Design review of a nanobody against a Paraburkholderia peptide synthase

The starting design was a nanobody modelled with all three CDR loops against a helical surface of a siderophore-related nonribosomal peptide synthase from Paraburkholderia, possibly just one domain of that protein. All structures and binding changes described here came from calculation, and none from experiment.

Target sequence: MNGEVTELRDHAFARAAEANAHKDAESTELSAAIRCEAATRARVAISHQRLLRQRALVHGLAVGGVDQSFARHCLQGLEDSFHALSLIWEMRLHKLDALLDSEAR

Starting nanobody: QVQLQESGGGLVQPGGSLRLSCSASGSTSRIIGMGWYRQALGKQRELVANIPLSGELNYIDSVKGRFTISRDNAKNMVYLQMNSLKPEDTAVYFCNAEAISAYGSSGTEHYWGQGTQVTVSS

Residues are numbered sequentially along each chain, not by an antibody scheme. In CDR1, S29 rested on target L93, and I32 lay against target H48, F82 and W89. In CDR2, L53 touched target A45 and W89, S54 and E56 hydrogen-bonded to target Q49, and E56 formed a salt bridge with target R53. In CDR3, E98 hydrogen-bonded to target H48, I100 lay across target S86, W89 and E90, and T108 met target F82. Every edit was made to the nanobody and compared with the current lead, initially this design.

Round 1 made R30->Q in CDR1, and computed binding fell sharply. The arginine had only grazed target W89, E90 and L93, yet the glutamine variant could not be placed with confidence. Such light contacts do not explain the loss, though a positive charge near the acidic E90 may have mattered.

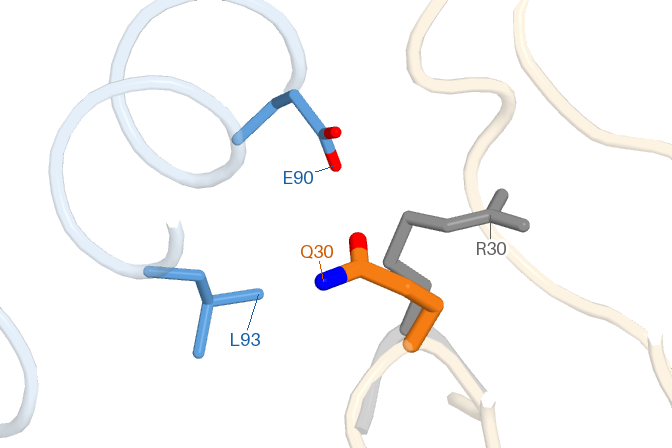
R30->Q laid onto the earlier pose near target E90 and L93, with the old side chain gray, the new one orange and target residues blue. Only one of the repeated predictions is pictured each time, with dashes for its possible hydrogen bonds; the text goes by what most predictions agree on, which may be fewer bonds.

In round 2, I32->H was strongly disfavored by the calculation. Isoleucine had sat against the rings of target H48, F82 and W89, and with histidine no reliable pose emerged. A polar, rigid imidazole was probably a poor substitute for an aliphatic side chain in this largely nonpolar spot.

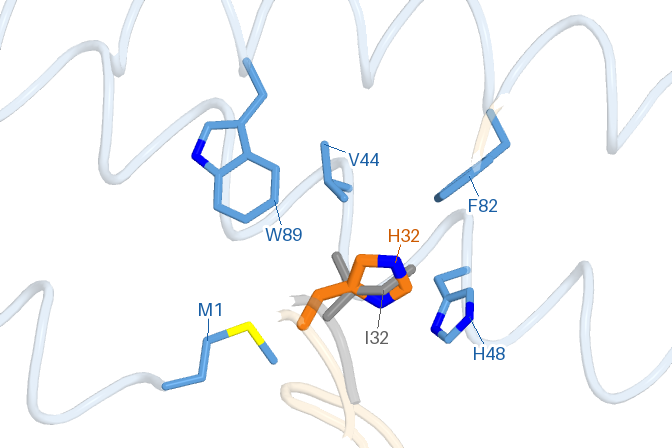
I32->H laid onto the earlier pose, with target V44, H48, F82 and W89.

Round 3 tried E98->Y in CDR3, which was predicted to bind much more weakly. The glutamate had hydrogen-bonded to target H48, while the tyrosine variant's placement was uncertain. The bulky ring may have been unable to fit where the carboxylate met the histidine.

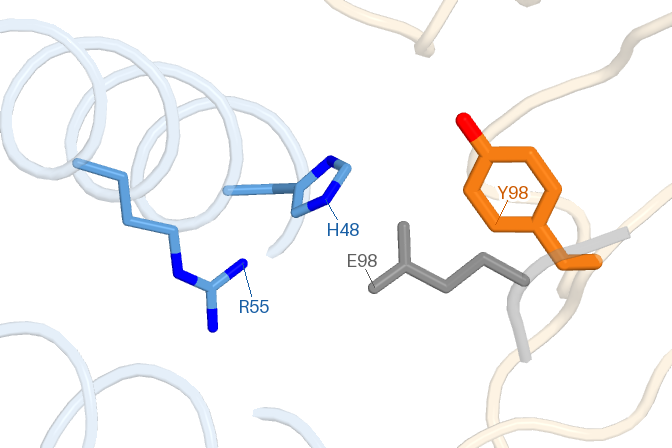
E98->Y beside target H48 and R55.

With E56->K in round 4, computed binding went down. The glutamate had engaged target Q49 and R53, and the lysine variant had no dependable pose. Reversing the charge presumably set a cation against the arginine.

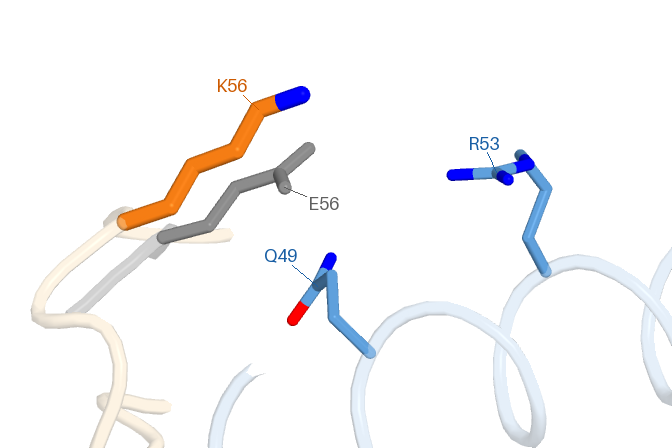
E56->K beside target Q49 and R53.

Round 5 put E56->F at the same position, and predicted binding was about unchanged. The hydrogen bond to target Q49 and the salt bridge to R53 disappeared, the pose shifted, and phenylalanine merely brushed Q49. The salt bridge thus looked dispensable, suggesting that lysine's problem had been its positive charge. The current lead kept E56.

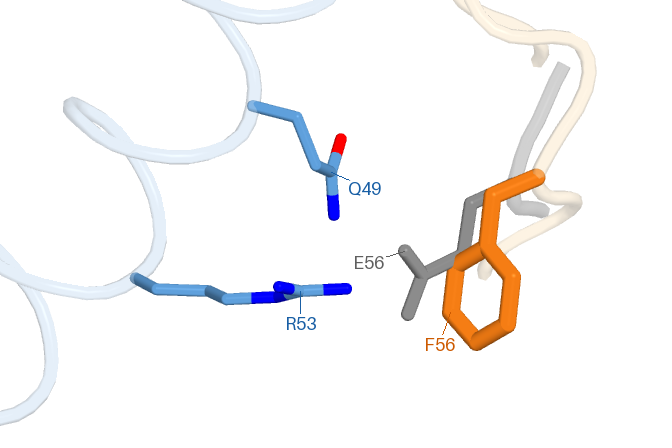
E56->F beside target Q49 and R53.

The calculation disfavored T108->V in round 6. Threonine had leaned on target F82, and the valine variant was not confidently positioned. The two residues are close in shape, so replacing the hydroxyl with a methyl on a branched side chain may have made the local fit awkward.

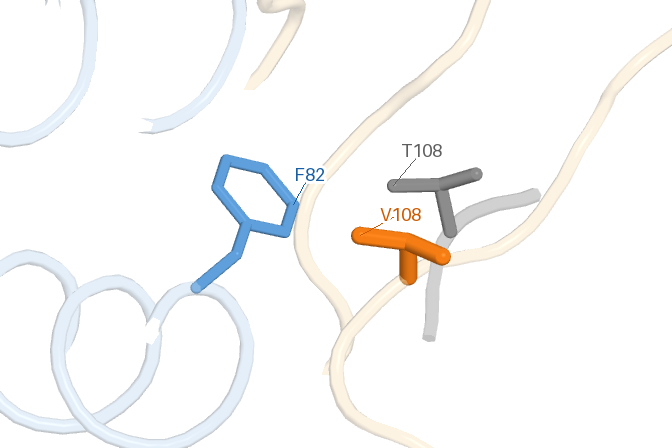
T108->V next to target F82.

Round 7 combined S29->R + S105->R, and the pair was predicted to bind more tightly. The pose shifted, and position 29 went from touching target L93 to forming a salt bridge with D97, an acid within reach of the longer side chain. Position 105, in CDR3, went from grazing target H83 to having no stable partner. The salt bridge was a plausible cause, but neither edit was tested alone. Both entered the current lead.

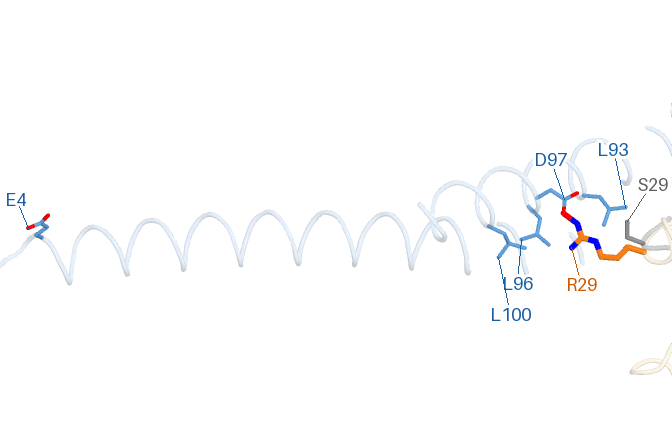
The S29->R edit, with target L93, L96, D97 and L100.

S101->A, in round 8, left computed binding essentially level. Both residues only skimmed target E90, so the hydroxyl apparently contributed little. Nanobody L53 lost its contact with target W89 without evident cost, and the edit was not kept.

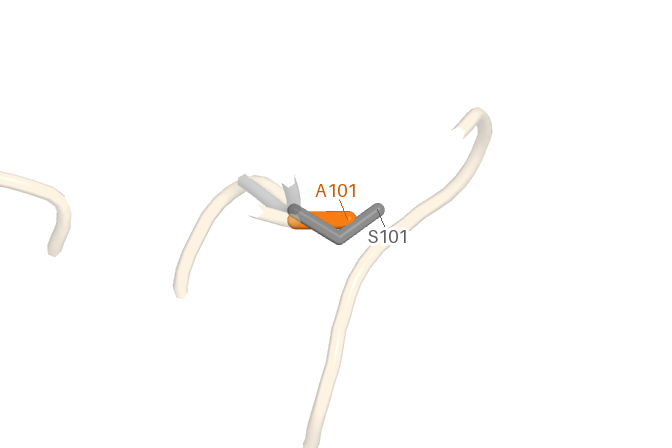
S101->A, with no target residue close enough to be drawn.

Round 9 made the neighboring edit A102->S, which the calculation neither favored nor disfavored. Serine remained at the fringe of target E90, as alanine had been, and its hydroxyl gained no bond to the target. Alanine stayed.

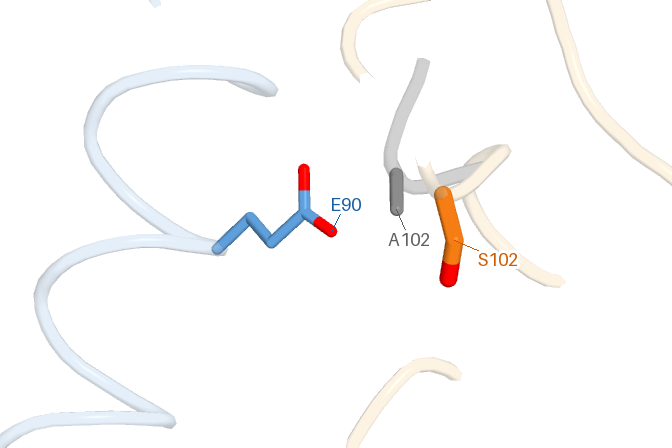
A102->S near target E90.

In round 10, I32->L raised computed binding. Leucine touched the same target residues as isoleucine, H48, F82 and W89, so the contacts alone did not explain the gain. Moving the branch farther from the backbone may have improved the fit among the rings while preserving the nonpolar character that histidine lacked. L32 joined the current lead.

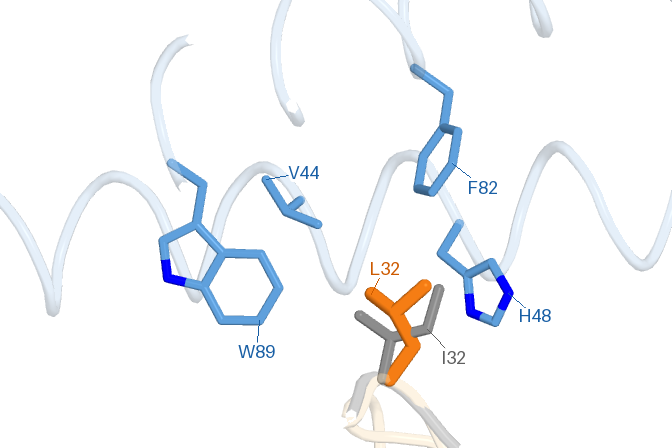
I32->L among target V44, H48, F82 and W89.

Round 11 tested T108->A, with no appreciable change in predicted binding. Alanine still reached target F82, so that contact needed neither a branch nor a hydroxyl. Nanobody R30 gained a salt bridge to target E90 and nanobody E98 settled against target H48, without net benefit. The edit was set aside.

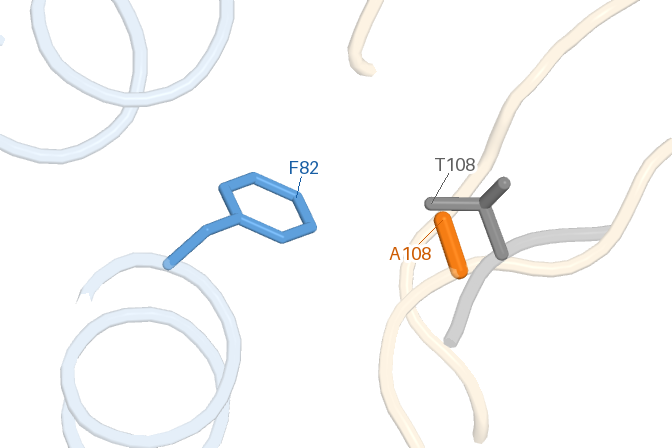
T108->A next to target F82.

The round 12 variant, G104->T, was predicted to bind more weakly. Glycine's backbone had hydrogen-bonded to target E90, whereas threonine made no lasting contact, and the backbone bond from nanobody Y103 to E90 went too. A branched residue probably kept this part of CDR3 from presenting its backbone to the carboxylate.

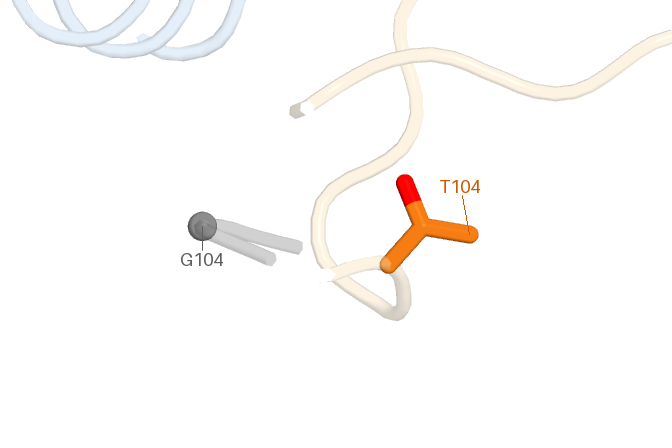
G104->T with the old binder laid onto the new pose, and no target residue close enough to be drawn.

T108->S was favored by the calculation in round 13. Serine kept the contact with target F82. Elsewhere, nanobody S106 gained a hydrogen bond to target H83 and contact with L87, and nanobody E98 closed up against target H48. With valine disfavored and alanine neutral, a small, unbranched residue that retained the hydroxyl seemed best able to let CDR3 settle. S108 was carried forward.

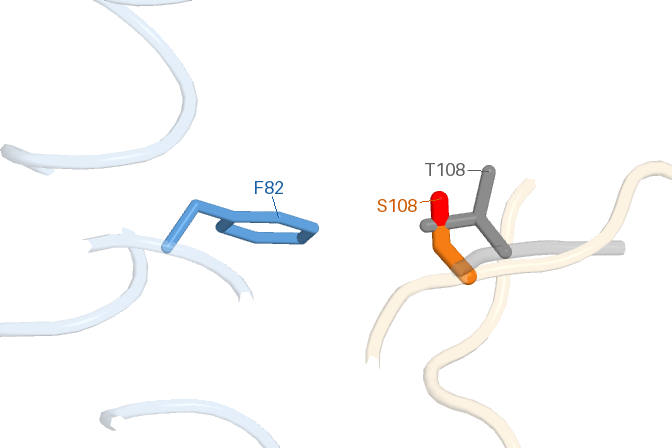
T108->S next to target F82.

Round 14 made I100->A, and computed binding dropped steeply. Isoleucine had spanned target S86, W89 and E90, but alanine reached only W89. Nanobody S106 also lost its hold on target H83 and L87, and a salt bridge from nanobody R30 to target E90 did not compensate. The larger side chain seemed both to cover the helix and to support the surrounding loop.

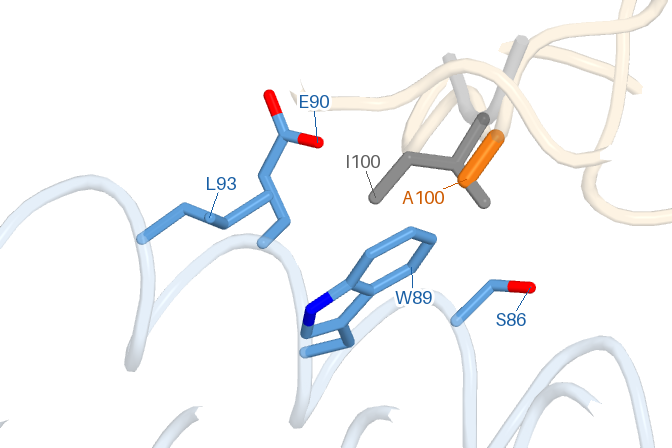
I100->A facing target S86, W89, E90 and L93.

In round 15, I100->V + S106->G was predicted to bind about as well as the current lead. Valine retained target S86 and W89 but not E90. Glycine gave up serine's hydrogen bond to target H83 and lay only loosely against H83, S86 and L87, while the backbone of nanobody R105 bonded to H83 instead. That exchange may have offset the losses, though the edits could not be judged separately. Neither was kept.

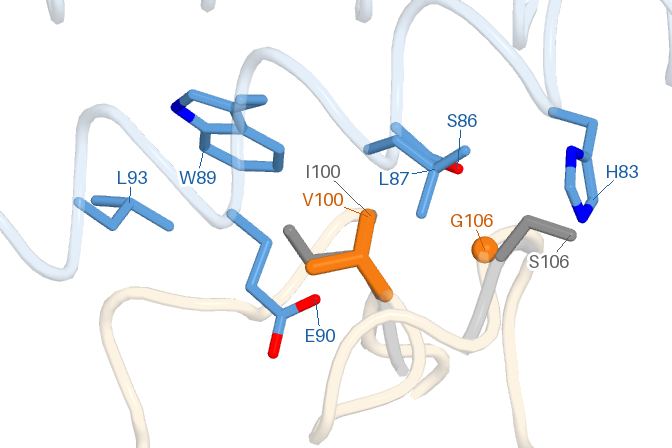
I100->V + S106->G along target H83, S86, L87, W89 and E90.

Round 16 paired I100->G + G104->S, and computed binding declined. Position 100 was reduced to a faint contact with target W89. Position 104, which in the current lead had only skirted target L87 and E90, gained a backbone hydrogen bond to H83. Nanobody L53 left target W89 and nanobody S106 left H83, while nanobody R30 and A102 engaged target E90. Lost bulk at 100 was a likely cause, but the decline was smaller than with alanine alone, so the second edit or the rearrangement may have softened it.

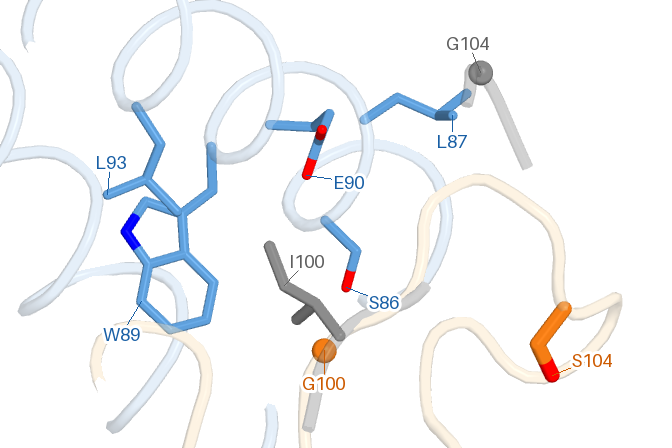
I100->G + G104->S along target S86, L87, W89 and E90.

Round 17 made P52->L in CDR2, and the design was predicted to bind more tightly. Proline had had no consistent target contact, whereas leucine lay against target Q49 and the target's own L52. Nanobody S54 also gained contact with target A45. The longer nonpolar side chain probably covered surface that proline could not reach, and the edit became part of the current lead.

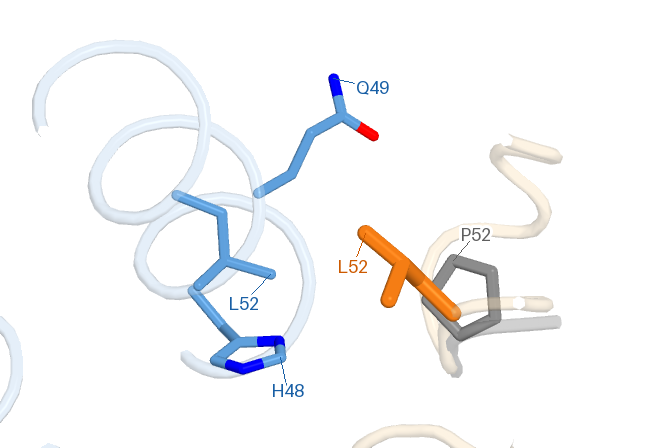
P52->L facing target H48, Q49 and L52.

With L32->V in round 18, computed binding barely moved. Valine kept target H48 and W89 but fell short of F82, so that contact appeared optional at this position. Since valine branches as isoleucine does, branching alone was unlikely to explain leucine's earlier gain. Leucine was retained.

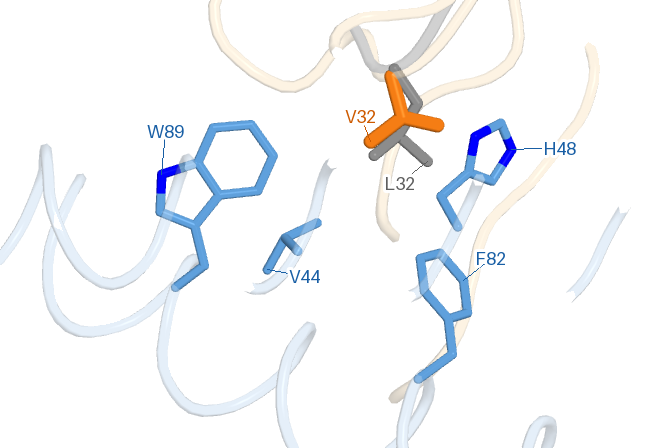
L32->V among target V44, H48, F82 and W89.

Round 19 tried S54->V, and the calculation showed no clear preference. Valine preserved the contacts with target A45 and Q49 but could not make serine's hydrogen bond to Q49. Either that bond was worth little or the added nonpolar surface balanced its loss. Serine stayed.

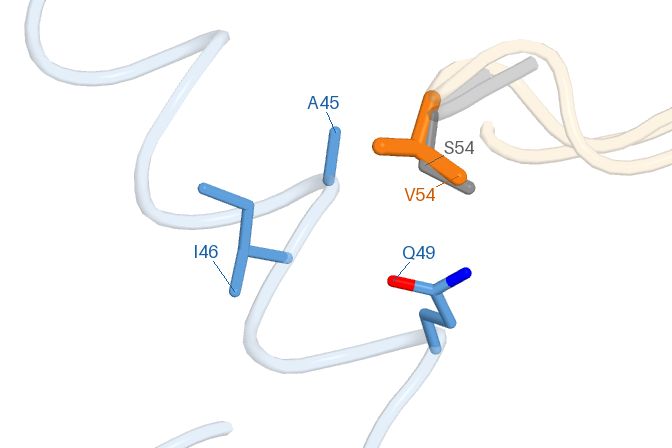
S54->V beside target A45, I46 and Q49.

The best design overall was the round 17 lead, carrying S29->R + I32->L + P52->L + S105->R + T108->S. It was predicted to bind much more tightly than the start, with a confidently modelled interface.

Final nanobody: QVQLQESGGGLVQPGGSLRLSCSASGSTRRILGMGWYRQALGKQRELVANILLSGELNYIDSVKGRFTISRDNAKNMVYLQMNSLKPEDTAVYFCNAEAISAYGRSGSEHYWGQGTQVTVSS

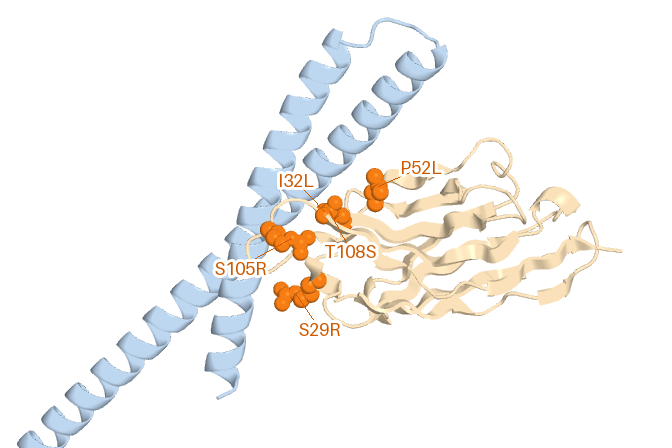
The whole final complex, with the target pale blue, the binder pale orange and side chains that differ from the start as orange spheres.

For this target, the predictions favored aliphatic side chains over the central patch. Leucine or valine at nanobody 32 suited the rings around target H48 and W89. Isoleucine at 100 covered target S86, W89 and E90, with valine tolerated in a paired edit. Leucine at 52 extended the interface over target Q49 and L52, next to nanobody L53 on target A45 and W89.

Around that patch, the predictions favored E98 bonded to target H48, a small serine at 108 against target F82, and glycine at 104, where the CDR3 backbone met target E90. Arginine was preferred to glutamine at 30, and R29 reached target D97, although its predicted benefit was seen only together with R105. Nanobody positions 54, 101 and 102 tolerated the small changes tried, and 56 could lose its acid. The calculation argued against histidine at 32, tyrosine at 98, alanine and probably glycine at 100, threonine at 104, valine at 108, and a positive charge at 56 facing target R53.